# Side-chain replacements in a minibinder against ribosomal protein bL9

The target is large ribosomal subunit protein bL9 from Candidatus Wolfebacteria.

Target sequence: MRIILLREIKGLGNKFDIKQVKDGYARNFLIPQGLAKIATEQTIKELEAQKAAWSKEEQEIKNKLETLAEELSGQEFKFTLKTGKKGEIFGSVTRDDIKNKLSMPNIEVNLERPIKTLGEHQVEIDLGKEMKALIRIIIEPLQP

Starting binder: SEEEEQKKLFKELQILLEELKKAKSEEEARRIAKILRKILRKMIKIMKKRGKPNFNIVALMYQVIQATRPYIFQ

Backbone model:
């Protein structure tokens, strides 16, 4: 009997795999427990349509984010740091400061150390699943 | 307005995404993930109507997709 797995089962396969199994195993164990359903032309077609719908939604969002991430390279995010009489810099720009500026608390900012120097800095952010963006951080002196 | 609803849904996604990370059971995580996906679909609908997606919103939506995938497909 051909079946579609509805969950991952060790030694048998992954969710949505189509497998050939003994009829008794399918009818008396897998199907009654909701672990599989019978693989017919209709159920396979329904499965493929469901996978395609999920993939389409995810790809649409991924494509939009990639386009917007490319546009970020032309954008600047301004910070100010206080300076002393001798030009010493007080404070720094941290990962959390950047997350707050972007309003994205759940991203990873690839910054090993807080930024303590004035001027332009490029900082990489990780948006997930090998999607990264470079943003420009401009740090200026705070004037009263 | 649709802008005000989008801001509300954005905050709800942020809150629920943090709750998903703190979930103590797979059953609780699946429940939160289903709610997140419902909100995600509402935001996709609003985003299509307005035609100019905000980077922060799209980035959060992508994070929601990634965080919920283990509980929706497995």
């Amino acid at each position: 009997m051909r079946i579609i797995l509805l969950r991952e089962i060790k030694g048998l396969g992954n969710k949505f795999d189509i497998k050939q199994v003994k009829d008794g195993y399918a009818r008396n164990f897998l199907i009654p427990q909701g672990l599989a359903k019978i693989a017919t032309e209709q159920t396979i077609k329904e499965l493929e349509a469901q996978k395609a719908a999920w993939s389409k939604e995810e790809q649409e969002i991924k494509n939009k984010l990639e386009t917007l991430a490319e546009e970020l390279s032309g954008q600047e995010f301004k910070f100010t740091l206080k300076t002393g009489k001798k030009g010493e810099i007080f404070g720094s720009v941290t990962r959390d400061d950047i997350k707050n500026k972007l309003s994205m608390p759940n991203i990873e900012v690839n910054l090993e150390r807080p930024i303590k120097t004035l001027g332009e800095h490029q900082v990489e952010i990780d948006l997930g699943k090998e999607m990264k963006a470079l943003i420009r951080i401009i740090i200026e002196p705070l004037q009263p | 307005s649709e802008e005000e609803e989008q801001k509300k849904l954005f905050k709800e996604l942020q809150i629920l995404l943090e709750e998903l990370k703190k979930a103590k059971s797979e059953e609780e995580a699946r429940r939160i993930a289903k709610i997140l996906r419902k909100i995600l679909r509402k935001m996709i609908k609003i985003m299509k109507k307005r035609g100019k997606p905000n980077f922060n919103i799209v980035a959060l939506m992508y994070q929601v997709i990634q965080a919920t995938r283990p509980y929706i497909f497995q």

All structures and changes in binding here are computed predictions, and none has been checked by measurement.

## The binder's loops and helix 3

Step 1 is S25→D/I72→A, and predicted affinity afterward is about unchanged from the template, meaning the best design so far. Binder loop position 25 has no steady target contact as serine or aspartate. I72 only grazes the target's K15 and W54, so alanine gives up little. The starting design remains the template.

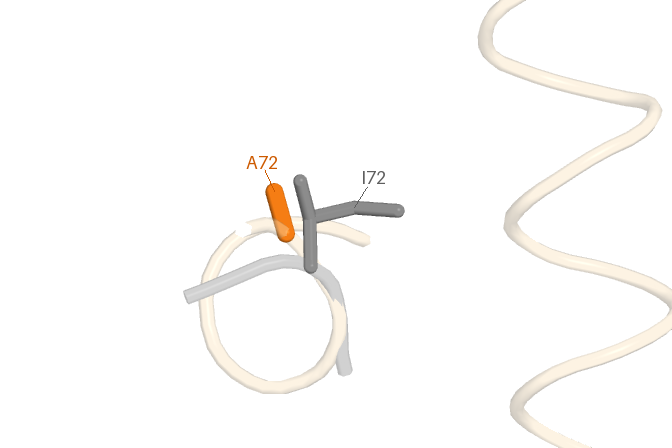
I72→A, with the old binder laid onto the new pose, the old side chain gray and the new orange; target residues, blue in close-ups, are too distant to appear. Dashes in these pictures mark polar contacts in a single prediction; some don't hold up in repeat predictions, and the text doesn't count them.

In step 2, the R69→D/I72→A variant is predicted to be about as good a binder as the template, which stays. On binder helix 3, R69 trades its salt bridge to target E58 for a like-charge encounter. New contacts may compensate: binder L40 meets target W54, and binder Y62 hydrogen-bonds to the backbone of target K129.

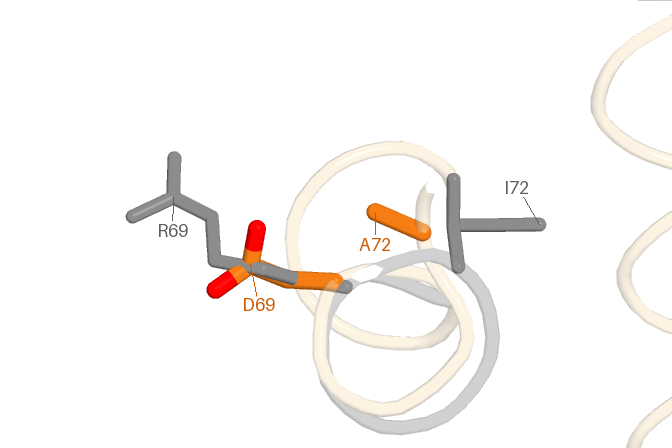
R69→D/I72→A, with the old binder laid onto the new pose and no target residue near enough to draw.

Step 3 puts N56→I/F73→E on the binder, and computed affinity roughly matches the template's. Isoleucine loses the hydrogen bond to the backbone of target L102 but still rests against target M104. Glutamate lies against target W54 as phenylalanine does. Neither replacement is kept.

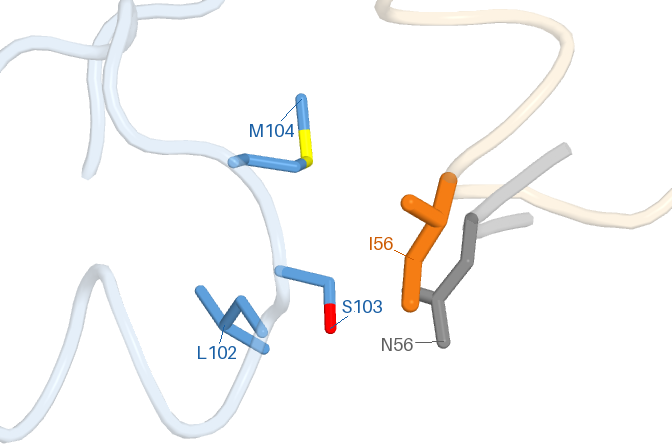
N56→I beside target L102, S103 and M104.

In step 4, A59→V renders the binder stickier toward the target in the prediction. The helix 3 alanine only brushes target L65 and M104, whereas valine reaches target L127, probably filling this hydrophobic patch better. Binder Y62 and Q63 also gain hydrogen bonds to the target backbone at K129 and L127, although some contacts go, including binder K48's salt bridge to target E60. This variant becomes the template.

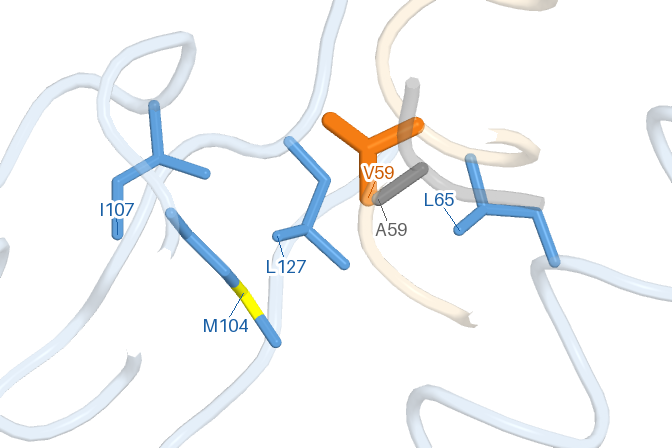
A59→V among target L65, M104, I107 and L127.

## Around target W54 and its acidic neighbors

Step 5 is R69→Y, and the variant's modelled engagement with the target likely fades, so it is dropped. In this template, arginine hydrogen-bonds to the backbone of target K51, A52 and A53, leans on W54 and pairs with E58. Tyrosine keeps only the W54 contact, and binder R37 loses its own salt bridge to target E58. In this pose, apparently too little makes up for those polar losses.

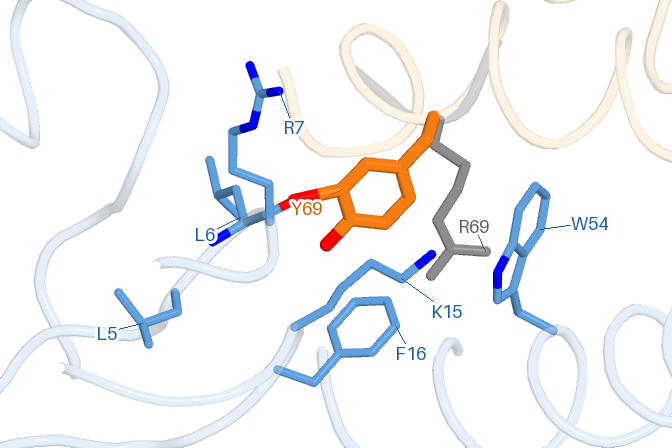
R69→Y, with the old binder laid onto the new pose, near target R7, K15, F16 and W54.

The binder bearing M47→L/Q66→H, step 6, is expected to engage the target about as tightly as the template does. On binder helix 2, leucine gives up methionine's contact with target K64 and only skims target I61. Histidine keeps glutamine's contact with target K129 but not W54. Gains elsewhere, such as binder Y62 against target I61, may balance this. The template stays.

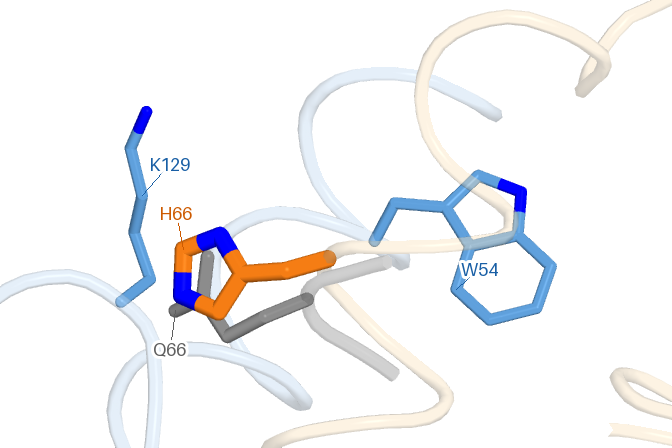
Q66→H with target W54 and K129.

Predicted affinity after step 7, K48→R/Q66→H, is essentially unchanged, and the pair is not kept. Binder position 48 switches its salt bridge from target E57 to E60, so either positive side chain finds a partner on this acidic helix face. H66 again touches target K129.

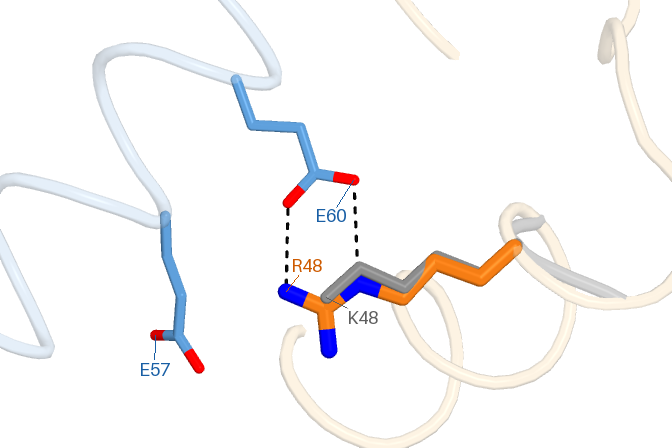
K48→R, with the old binder laid onto the new pose, beside target E57 and E60.

In step 8, the Q66→N variant is a worse predicted binder than the template and is set aside. Asparagine keeps the amide but is one methylene shorter, and the contacts with target W54 and K129 disappear. Binder Q63 also loses its bond to the backbone of target L127. The likely lesson is that position 66 needs reach more than it needs an amide.

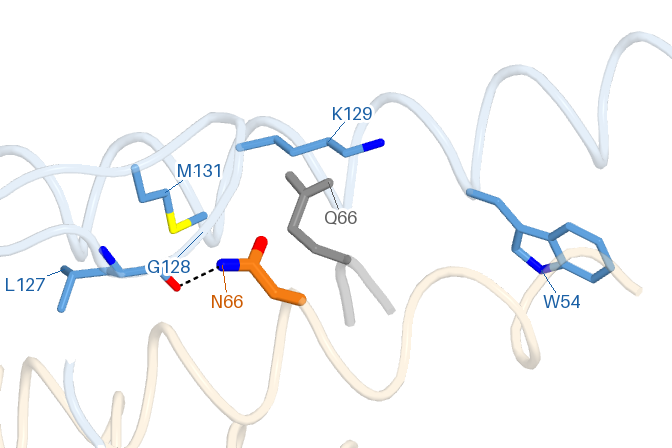
Q66→N near target W54, G128 and K129.

Step 9 places N56→Q/R69→Y on the binder, and computed affinity decreases relative to the template. Position 56 moves its hydrogen bond from the backbone of target S103 to L102 and touches M104, while Y69 again retains only target W54. The pose shifts, forming new salt bridges but separating binder F55 from target L68 and binder V58 from target K64. R69→Y alone is already unfavorable on this template, so glutamine's share is unclear. The pair is dropped.

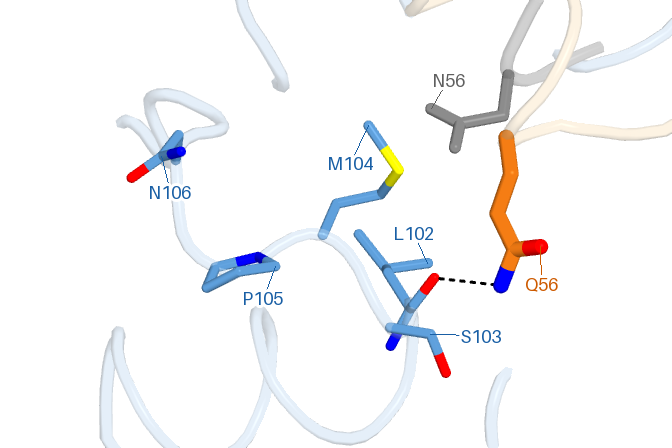
N56→Q along the target stretch from L102 to N106.

In step 10, Q66→H alone leaves the modelled binder hardly more or less sticky toward the target. Histidine loses target W54 but, unlike asparagine, still reaches target K129, which suggests that K129 is the more useful partner. The template keeps glutamine.

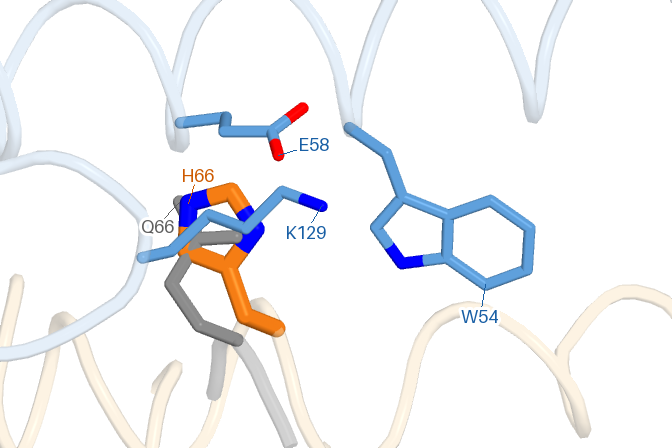
Q66→H with target W54, E58 and K129.

## The hydrophobic face from target I61 to L72

Step 11 is F10→N/F55→W, and predicted engagement with the target likely remains steady. Binder position 10, on helix 1, only grazes target N106 either way. F55, on helix 3, nestles among target L65, L68, L72 and M104, while the bulkier tryptophan lies against K64 and L68. New hydrogen bonds between binder N56 and target N106 may offset the lost packing. The template is retained.

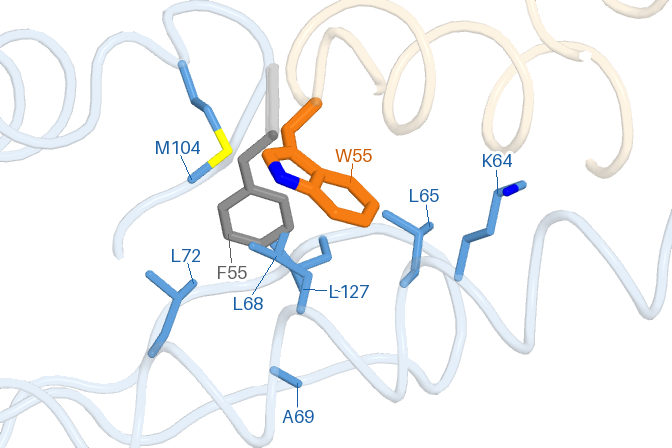
F55→W among target K64, L65, L68, L72 and M104.

The binder bearing F55→Y/Y62→F, step 12, is predicted to engage the target less tightly than the template does, and is dropped. Y55 gains a hydrogen bond to target E71 but leaves L65. F62, lacking the hydroxyl, loses the bond to the backbone of target K129, along with packing against target W54, K62 and M131, though it gains I61. Either a hydroxyl added to a greasy patch or one removed from a polar site could be responsible.

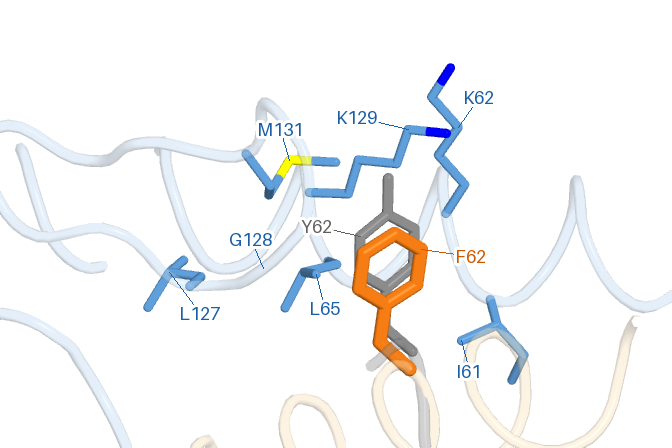
Y62→F among target I61, K62, L65, K129 and M131.

After step 13, F55→V/R69→V, computed affinity is reduced, and the template stays. V55 still touches target L68 and M104 but falls short of L65 and L72. V69 keeps target W54 and none of arginine's polar bonds. Valine plausibly offers too little at both sites, but the two effects cannot be separated.

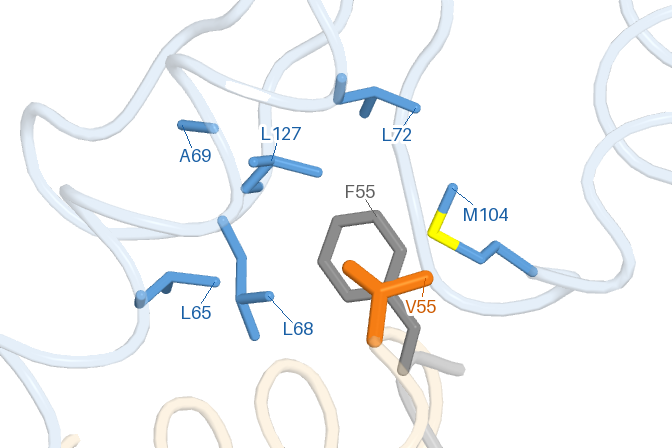
F55→V facing target L65, L68, L72 and M104.

In step 14, the I44→M/M47→W variant is modelled as about as good a binder as the template and is not adopted. M44 keeps target I61 and exchanges E57 for E60, while W47 keeps target K64 and adds I61. This side of binder helix 2 seems to accept longer or bulkier nonpolar groups without rewarding them.

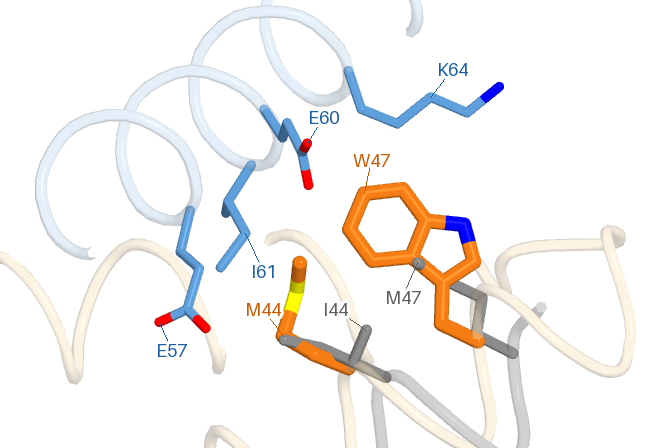
I44→M/M47→W against target E57, E60, I61 and K64.

## Binder helices 1 to 3 and the surface near target W54

Step 15 puts L17→Y/R69→Y on the binder, and predicted affinity increases greatly relative to the template. Position 17, on binder helix 1, has no steady target contact before or after. Y69 gives up arginine's polar bonds, but the pose shifts and its ring sits against both F16 and W54 of the target. Binder R37 moves its salt bridge from target E58 to E57 and leans on W54.

This variant differs from step 5 only by L17→Y, so that replacement matters when Y69 is present. Its contacts do not explain why, though it may act through the packing of the binder's own helices. Both replacements enter the template.

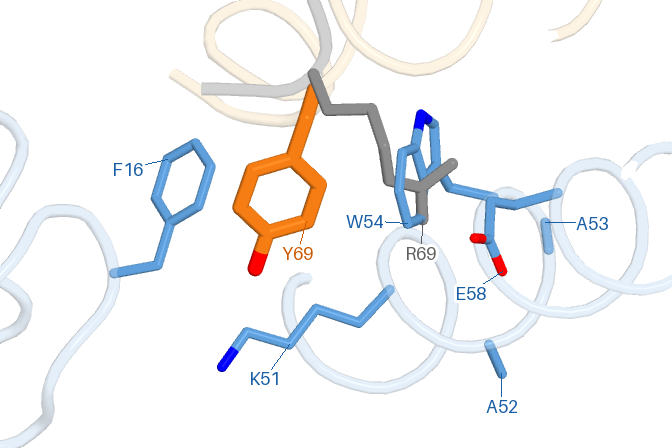
R69→Y with target F16, K51, W54 and E58.

In step 16, R41→P/Y69→W renders the binder far less sticky toward the target in the prediction, and the pair is rejected. Proline erases R41's packing and salt bridge with target E57 and, lacking a backbone NH, may distort binder helix 2. Consistent with that, binder I44 loses target E60, and binder M47 and G51 lose target K64. Meanwhile, W69 keeps target W54 but trades F16 for K51, so either replacement could contribute.

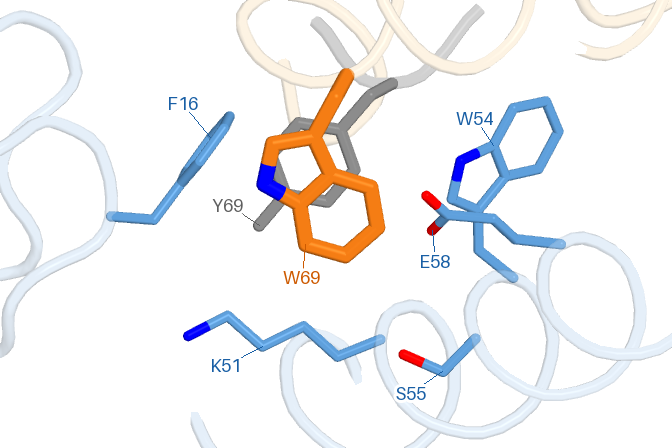
Y69→W with target F16, K51, W54 and E58.

## The whole interface

The best design comes from step 15. It carries L17→Y/A59→V/R69→Y and is predicted to bind far better than the start, with a confidently modelled interface.

Final binder: SEEEEQKKLFKELQILYEELKKAKSEEEARRIAKILRKILRKMIKIMKKRGKPNFNIVVLMYQVIQATYPYIFQ

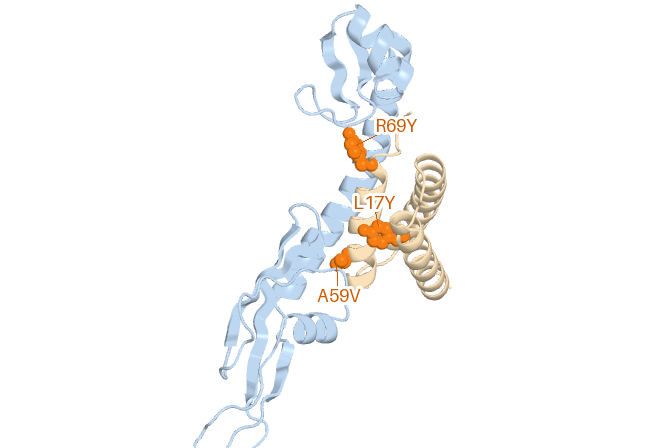
The final complex, target pale blue and binder pale orange, with the L17→Y/A59→V/R69→Y side chains as orange spheres.

The predictions favor a nonpolar center on binder helix 3. That means a large aromatic at 55 for target L65, L68, L72 and M104, and valine over alanine at 59. Binder Y62 lies against target I61 and L65 while bonding to the backbone of K129, and position 66 does best with enough length to reach that same lysine, as glutamine or histidine.

Around target F16 and W54, they favor tyrosine at binder position 69 when Y17 accompanies it; with L17, arginine does better. In the final pose, binder I72 and F73 also cover target F16. Along helix 2, the favored design presents positive R37, R41 and K48 to target E57 and E60, with tolerant nonpolar positions at 44 and 47.

The predictions disfavor shortening binder position 66 to asparagine. On the weaker evidence of paired replacements, they also argue against proline at 41 with tryptophan at 69, valine at both 55 and 69, and moving the tyrosine hydroxyl from 62 to 55.